Biochemist: What surface does this minibinder cover on its target, a GUN4-like domain-containing protein from Galdieria?

The target sequence is: MPISEKHINFSSVNLIQIEDLLSKQDFKAANELTYIYLLNLRKPSFNKRYWLYFTDIKILPSDKLICLDCLWNKYSDNRFGFSIQKKIWLKNSKNWNLFFQNIGWKNNNKLCRYPDEFIWNLNAPLGHLPLLNQIRGTQILKMLFEHEAFS

The starting binder is: EEEEDEEEEEELEEELEEAFSNLLFAAVEFMFYIIELIDQLKDFRKALKEGDEKEAKRYLSLVKLVFKELIKSFPKLIKDFFKYIKELKKSQ

Predicted starting complex, target first:
Amino acid sequence: MPISEKHINFSSVNLIQIEDLLSKQDFKAANELTYIYLLNLRKPSFNKRYWLYFTDIKILPSDKLICLDCLWNKYSDNRFGFSIQKKIWLKNSKNWNLFFQNIGWKNNNKLCRYPDEFIWNLNAPLGHLPLLNQIRGTQILKMLFEHEAFS
Amino acid sequence: EEEEDEEEEEELEEELEEAFSNLLFAAVEFMFYIIELIDQLKDFRKALKEGDEKEAKRYLSLVKLVFKELIKSFPKLIKDFFKYIKELKKSQ
């Protein structure tokens, strides 16, 4: 299904690497490693896959999600991170269309196309990054924002 | 006068593009739930074959959860489809 994501190297990703990229403001590379990091935290399954399902999210370790979010907060002057995105989502009464518009994932009534239509620097709207899931439905994001880590 | 007609046509084009984008988003979401459901069913079947009752119970609960979300997503897909057809007819 997501063949383009099969070039991800699962064995090398840790928070130190993500922090290094964030400290250099390489937000696009940091975003790619963030996704791989989350994939590595899933409960093992019989069926190997290289993408997240919403059923993966609830059991992700809270301490790891908190650390990951803190790194995104720290190196973005508190502009980016799942916690920032959750605040915006709640501020918009959990309306997904308004949320996508406010964080800049939807412009001129059209969803932004990965990667070139996203903004990989601090000029991006509040909550613009990390880009975890934009086109595979909202349930992954809902499970993430409702995760114990962000309560 | 010509600028008013052009502005109205541009507005109709924007509404059509929005409707198509919403339909595509709903369709991709629906398709992804189907894929997830199939994968969870495969894992459930494997757990049953291996006699791992704990994992079988877990995968069954995940199957039920994904199926519930799949069913919930279908009315949205239908709504977005007919909205797109309506906007397409307007833009003819």

Structural biologist: It covers a patch of loops and short helical stretches. The binder's first helix runs from target N109 and F100, past R136 to Q139, and on to Y53, F54, T55 and F46. Its second helix also meets target F54 and T55, along with K43. All structures and binding outcomes here are computed predictions, not measurements.

Biochemist: How does S21F rate as a change to the starting binder?

Structural biologist: Beneficial, by prediction. Binder S21, in the first helix, only grazes target N109, whereas phenylalanine nestles against target W96, N97, F100 and K106. The ring probably helps by covering an aromatic patch that serine cannot reach. This variant becomes the working design.

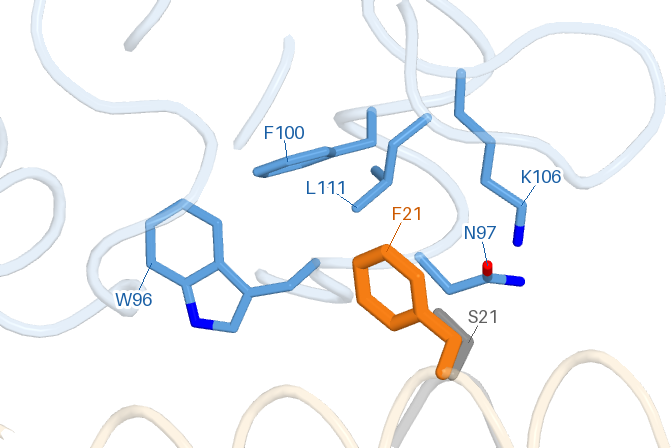
S21F near target W96, N97, F100 and K106, with the old binder laid onto the new pose, the old side chain gray, the new one orange and target residues blue. Each close-up shows one of several predicted models, with close polar atoms joined by dashes; the text follows the consensus of the predictions, so the two can differ.

Biochemist: Does E17K make it a weaker binder?

Structural biologist: No, predicted binding is essentially unchanged. Binder E17, a turn from F21, hydrogen bonds to target N109. Lysine loses that bond but still rests against the same residue, suggesting that charge matters little here. The working design keeps E17.

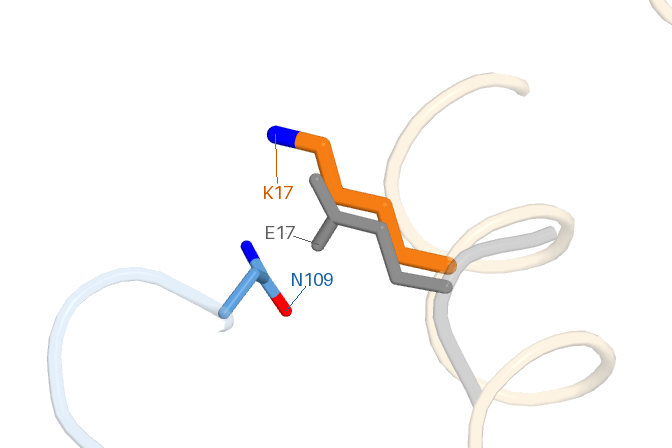
E17K beside target N109.

Biochemist: Is binding preserved, improved or reduced following R58F+L62I?

Structural biologist: Improved, in the model. Both sit in the second helix. Binder F58 stays against target K43, giving up the arginine's hydrogen bond to the backbone of target P44, while I62 touches target T55 as leucine does. Removing a positive charge beside a lysine may help, but neither substitution is isolated. Both join the working design.

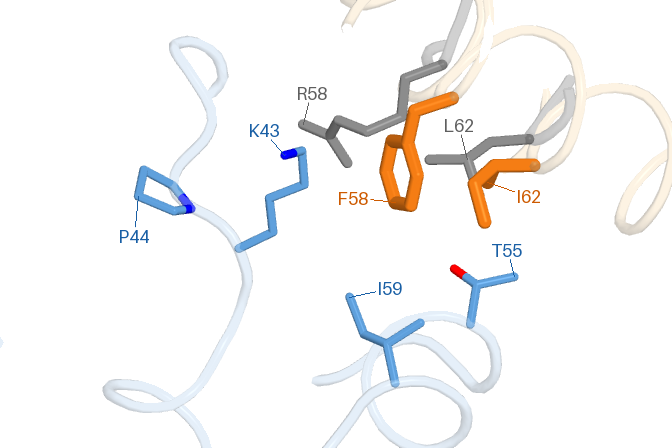
R58F+L62I with target K43, P44, T55 and I59.

Biochemist: Is the F21L+Q40E variant a stronger binder?

Structural biologist: No, it is predicted to be weaker. Binder L21 has no lasting contact with the target, leaving the patch around target W96 and F100. Farther along the first helix, E40 retains the glutamine's hydrogen bond to target T55. The missing ring is the likelier cause, though the new charge could contribute. Neither is kept.

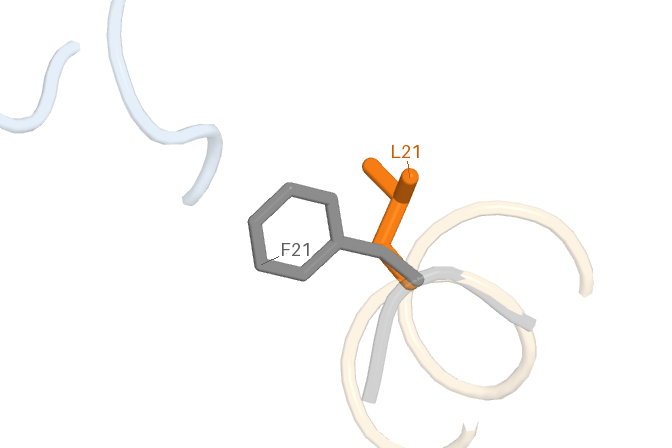
F21L, with the old binder laid onto the new pose and no target residue close enough to draw.

Biochemist: Is E36N expected to keep, gain or lose binding?

Structural biologist: It is expected to keep it. Binder E36, in the first helix, lies against target Y53, F54 and T55 and hydrogen bonds to T55. The shorter asparagine retains that bond and the Y53 contact, which may be enough even without a negative charge. The working design stays with E36.

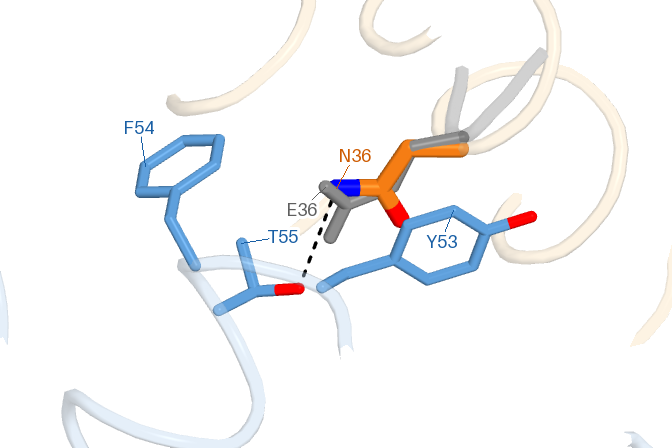
E36N with target Y53, F54 and T55.

Biochemist: How would you rate E17S?

Structural biologist: Most likely beneficial, according to the prediction. In the current working design, binder E17 simply leans on target N109. Serine keeps that contact and hydrogen bonds to target K106 and N109, including the N109 backbone. Its small hydroxyl side chain seems to fit close against this loop. E17S is carried forward.

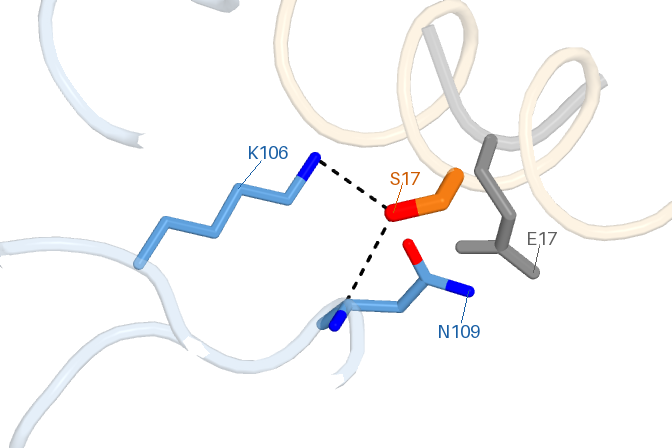
E17S beside target K106 and N109.

Biochemist: Does F25M+K42Y weaken binding?

Structural biologist: No, computed binding is about the same. In the first helix, M25 retains the phenylalanine's contacts with target F100, G137 and T138 but loses L111 and I135. Binder Y42 reaches target N47, where the lysine has no stable partner. The substitutions may each be neutral or may offset one another, and neither is adopted.

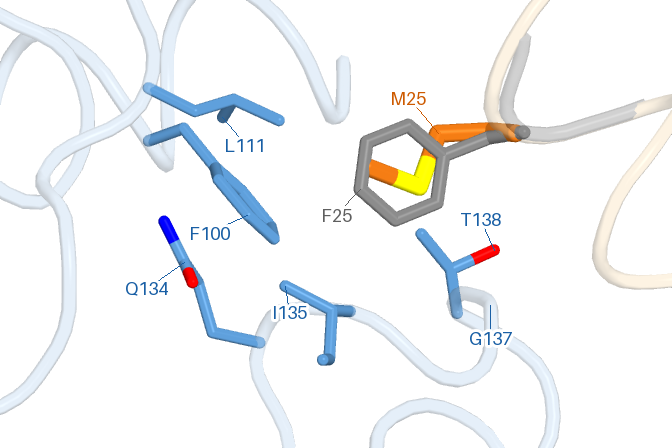
F25M among target F100, L111, I135, G137 and T138.

Biochemist: Following D39A, is binding preserved, improved or reduced?

Structural biologist: Reduced, by prediction. Binder D39, in the first helix, both touches target Y53 and hydrogen bonds to it. Alanine still touches the tyrosine, but its methyl group cannot accept a hydrogen bond, which probably explains the loss. D39 stays.

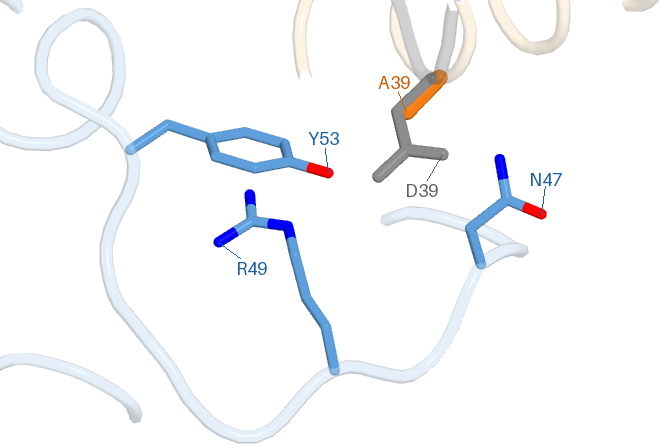
D39A with target N47, R49 and Y53.

Biochemist: Does the E36I variant bind more strongly?

Structural biologist: No, it is modelled as far weaker. Isoleucine still lies against target Y53 and F54, but the hydrogen bond to target T55 disappears, as does the one from binder Q40. Since asparagine is tolerated, I infer that this spot needs a polar partner for the threonine. The working design retains E36.

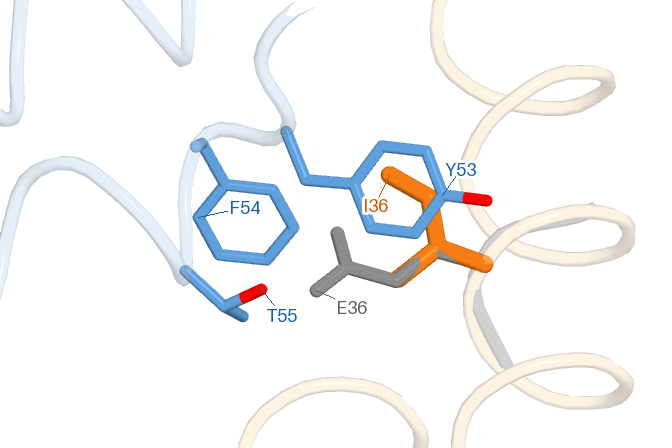
E36I with target Y53, F54 and T55.

Biochemist: Should E36V+K46M keep, gain or lose binding?

Structural biologist: It is predicted to lose a great deal. Of the glutamate's partners, binder V36 keeps only target Y53, with no bond to T55. Binder M46, late in the first helix, rests on target F46 just as lysine does. The resemblance to E36I points toward the valine without isolating it. Both are left behind.

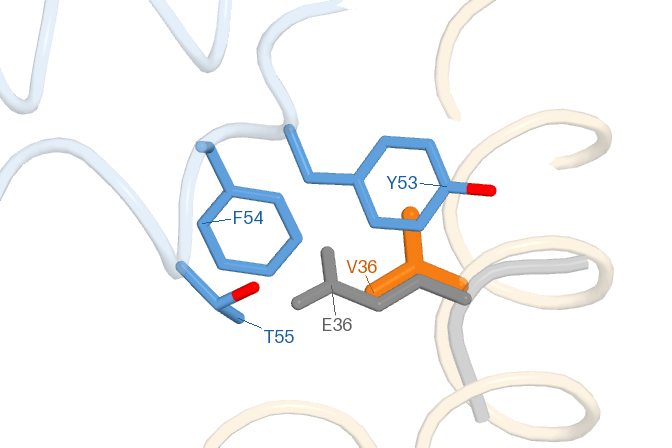
E36V with target Y53, F54 and T55.

Biochemist: How does F32E rate as a modification?

Structural biologist: Neutral, as far as the model shows. Binder F32, midway along the first helix, lies against target R136. Glutamate holds that contact and adds a salt bridge, so charge pairing may roughly replace what the ring offers an arginine. F32 remains in the working design.

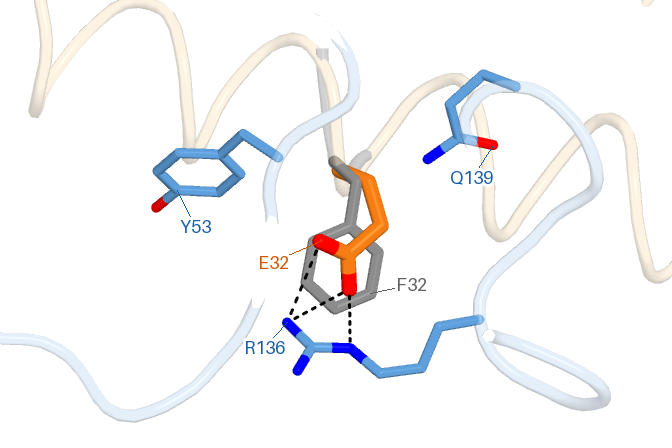
F32E with target Y53, R136 and Q139.

Biochemist: Does F25W make the binder weaker?

Structural biologist: Yes, weaker in the prediction. Tryptophan keeps all the phenylalanine's partners and adds target Q134, so its own contacts don't explain the result. Nearby, binder S17 loses its bond to target K106, and binder F21 loses target L111. The larger ring may unsettle its neighbours, and F25 stays.

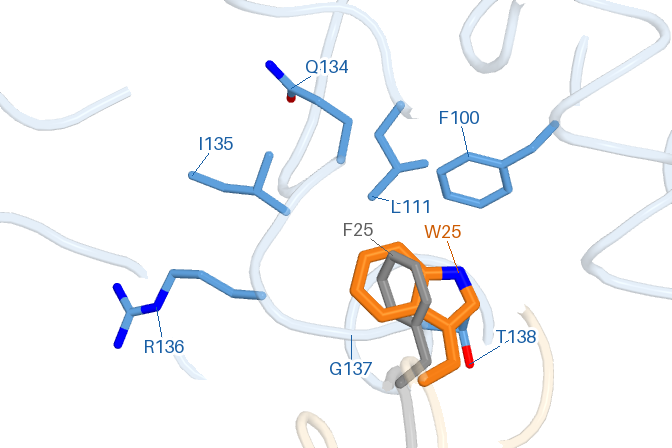
F25W among target F100, L111, Q134, I135, G137 and T138.

Biochemist: Does E69R preserve, improve or reduce binding?

Structural biologist: Predicted binding is preserved. Either side chain at this second-helix position rests on target F54. Arginine brings a like charge near target K142, and binder E29 loses its hydrogen bonds to target T138, yet no clear penalty follows. The contacts don't show why. The working design keeps E69.

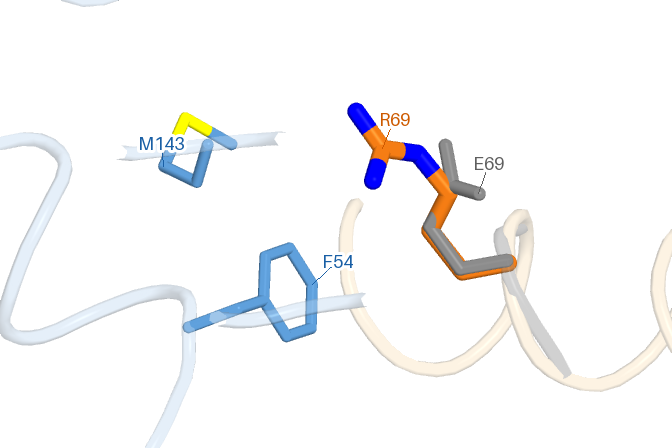
E69R with target F54 and M143.

Biochemist: Is F21Y+V28M a stronger binder?

Structural biologist: No, it is expected to be much weaker. Binder Y21 makes no sustained contact in place of the phenylalanine's with target W96, N97, F100 and L111, and binder S17 loses bonds to target K106 and N109. Also in the first helix, M28 meets target I135, whereas valine meets R136. The added hydroxyl may suit the aromatic patch poorly, but methionine could share the blame. Neither is retained.

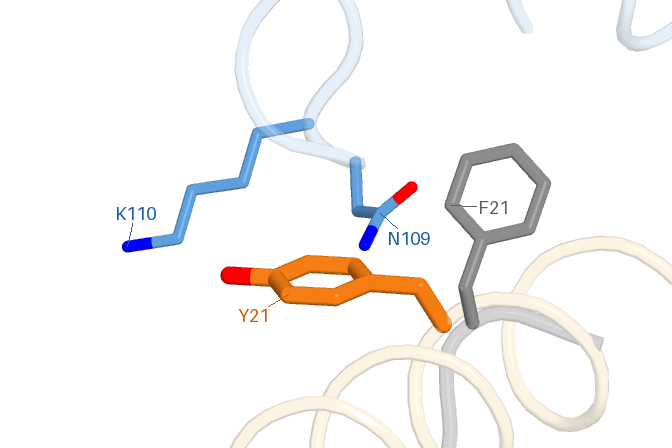
F21Y near target N109 and K110, with the old binder laid onto the new pose.

Biochemist: Would you expect E36F+E55Q to keep, gain or lose binding?

Structural biologist: The prediction is a large loss. In the working design, binder E36 bonds to target T55, and E55, in the second helix, forms a salt bridge with target K43. The variant cannot be placed reliably, so its contacts are unknown. Phenylalanine lacks a polar group and glutamine lacks the charge, so either could matter. Both glutamates stay.

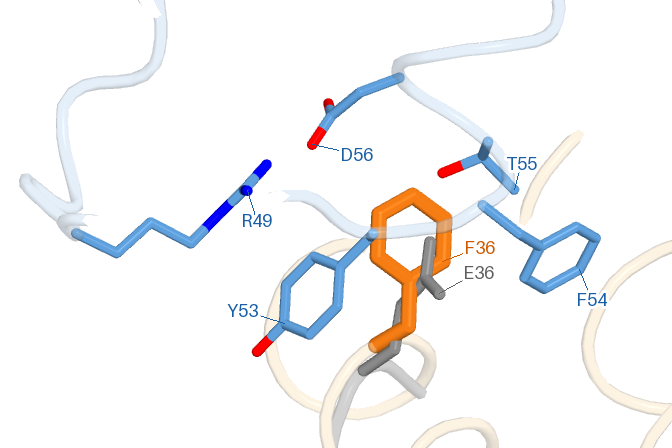
E36F near target Y53, F54 and T55, with the variant laid onto the earlier design's pose.

Biochemist: What is your rating of E18A?

Structural biologist: Most likely neutral, by computation. Binder E18, in the first helix, hydrogen bonds to target N95 and touches N97, while alanine only brushes target N97 and K106. That bond seems dispensable, perhaps because water can replace it. The working design is unchanged.

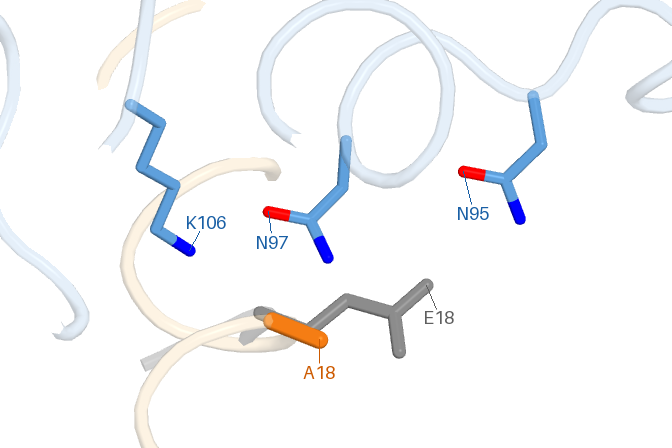
E18A with target N95, N97 and K106.

Biochemist: Does S17Y+D43W give a weaker binder?

Structural biologist: Yes, modelled binding is weaker. Binder Y17 touches target N109 but makes none of the serine's hydrogen bonds. Toward the other end of that helix, D43 bonds to target S45 and lies against target F46, whereas tryptophan only skims target N47. Both replace a small polar side chain with a bulky ring, so either may be responsible. Neither is carried forward.

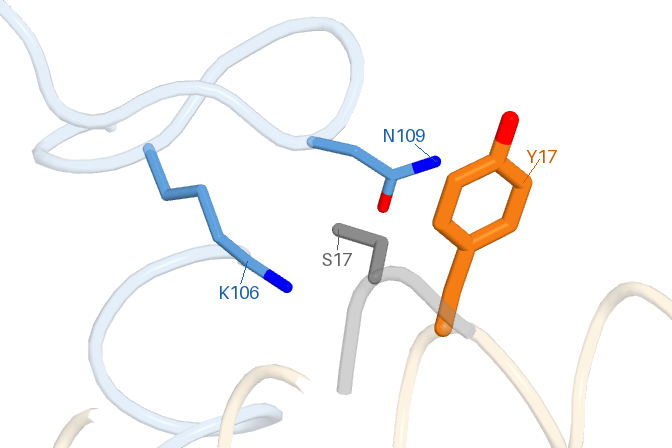
S17Y beside target K106 and N109.

Biochemist: Is binding preserved, improved or reduced with E29Q+F58V?

Structural biologist: Greatly reduced, in the prediction. Binder E29, in the first helix, contacts target G137 and Q139 and hydrogen bonds to the side chain and backbone of T138. Glutamine only grazes target R136 and G137. Binder F58 rests on target K43 and I59, while valine scarcely reaches K43. Both helices lose contact, so the cause cannot be assigned to one substitution. The pair is dropped.

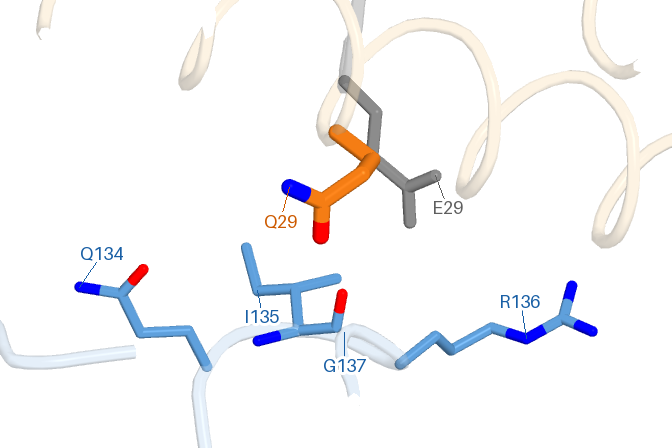
E29Q near target Q134, I135, R136 and G137, with the old binder laid onto the new pose.

Biochemist: Which design comes out best overall?

Structural biologist: The one carrying E17S+S21F+R58F+L62I. It is predicted to bind far better than the starting design, with a confidently modelled interface.

Its sequence is: EEEEDEEEEEELEEELSEAFFNLLFAAVEFMFYIIELIDQLKDFRKALKEGDEKEAKFYLSIVKLVFKELIKSFPKLIKDFFKYIKELKKSQ

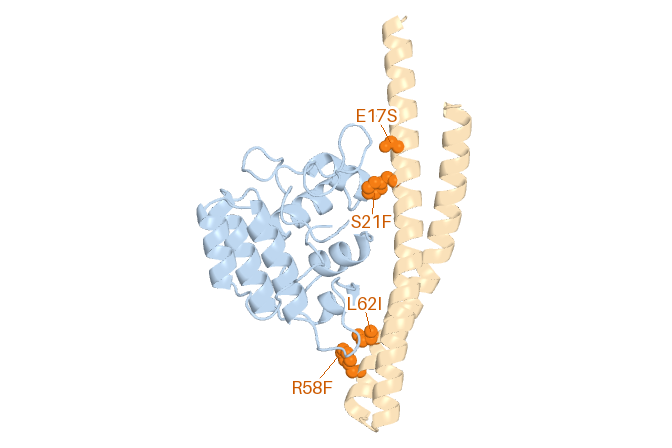
The whole final complex, with the target pale blue, the binder pale orange and the side chains that differ from the start as orange spheres.

Biochemist: What does this target want from a binder?

Structural biologist: The predictions favor a first helix that combines fitted nonpolar side chains with well-placed hydrogen bonds. They prefer phenylalanine at binder position 21, against target W96 and F100, and phenylalanine, or perhaps methionine, at 25. For polar contacts, they favor a small serine at 17 for target K106 and N109, glutamate or asparagine at 36 for target T55, and aspartate at 39 for target Y53. On the second helix, F58 and I62 are favored as a pair. Binder E29 and D43 look worth keeping, though that rests on paired substitutions, while positions 18, 32 and 69 tolerate the replacements tried.

The predictions disfavor a nonpolar side chain at binder position 36, alanine at 39 and tryptophan at 25. Variants containing leucine or tyrosine at 21, or bulky rings at both 17 and 43, also fare worse. Above all, they favor keeping the target's aromatic patch covered while giving its Y53 and T55 polar partners.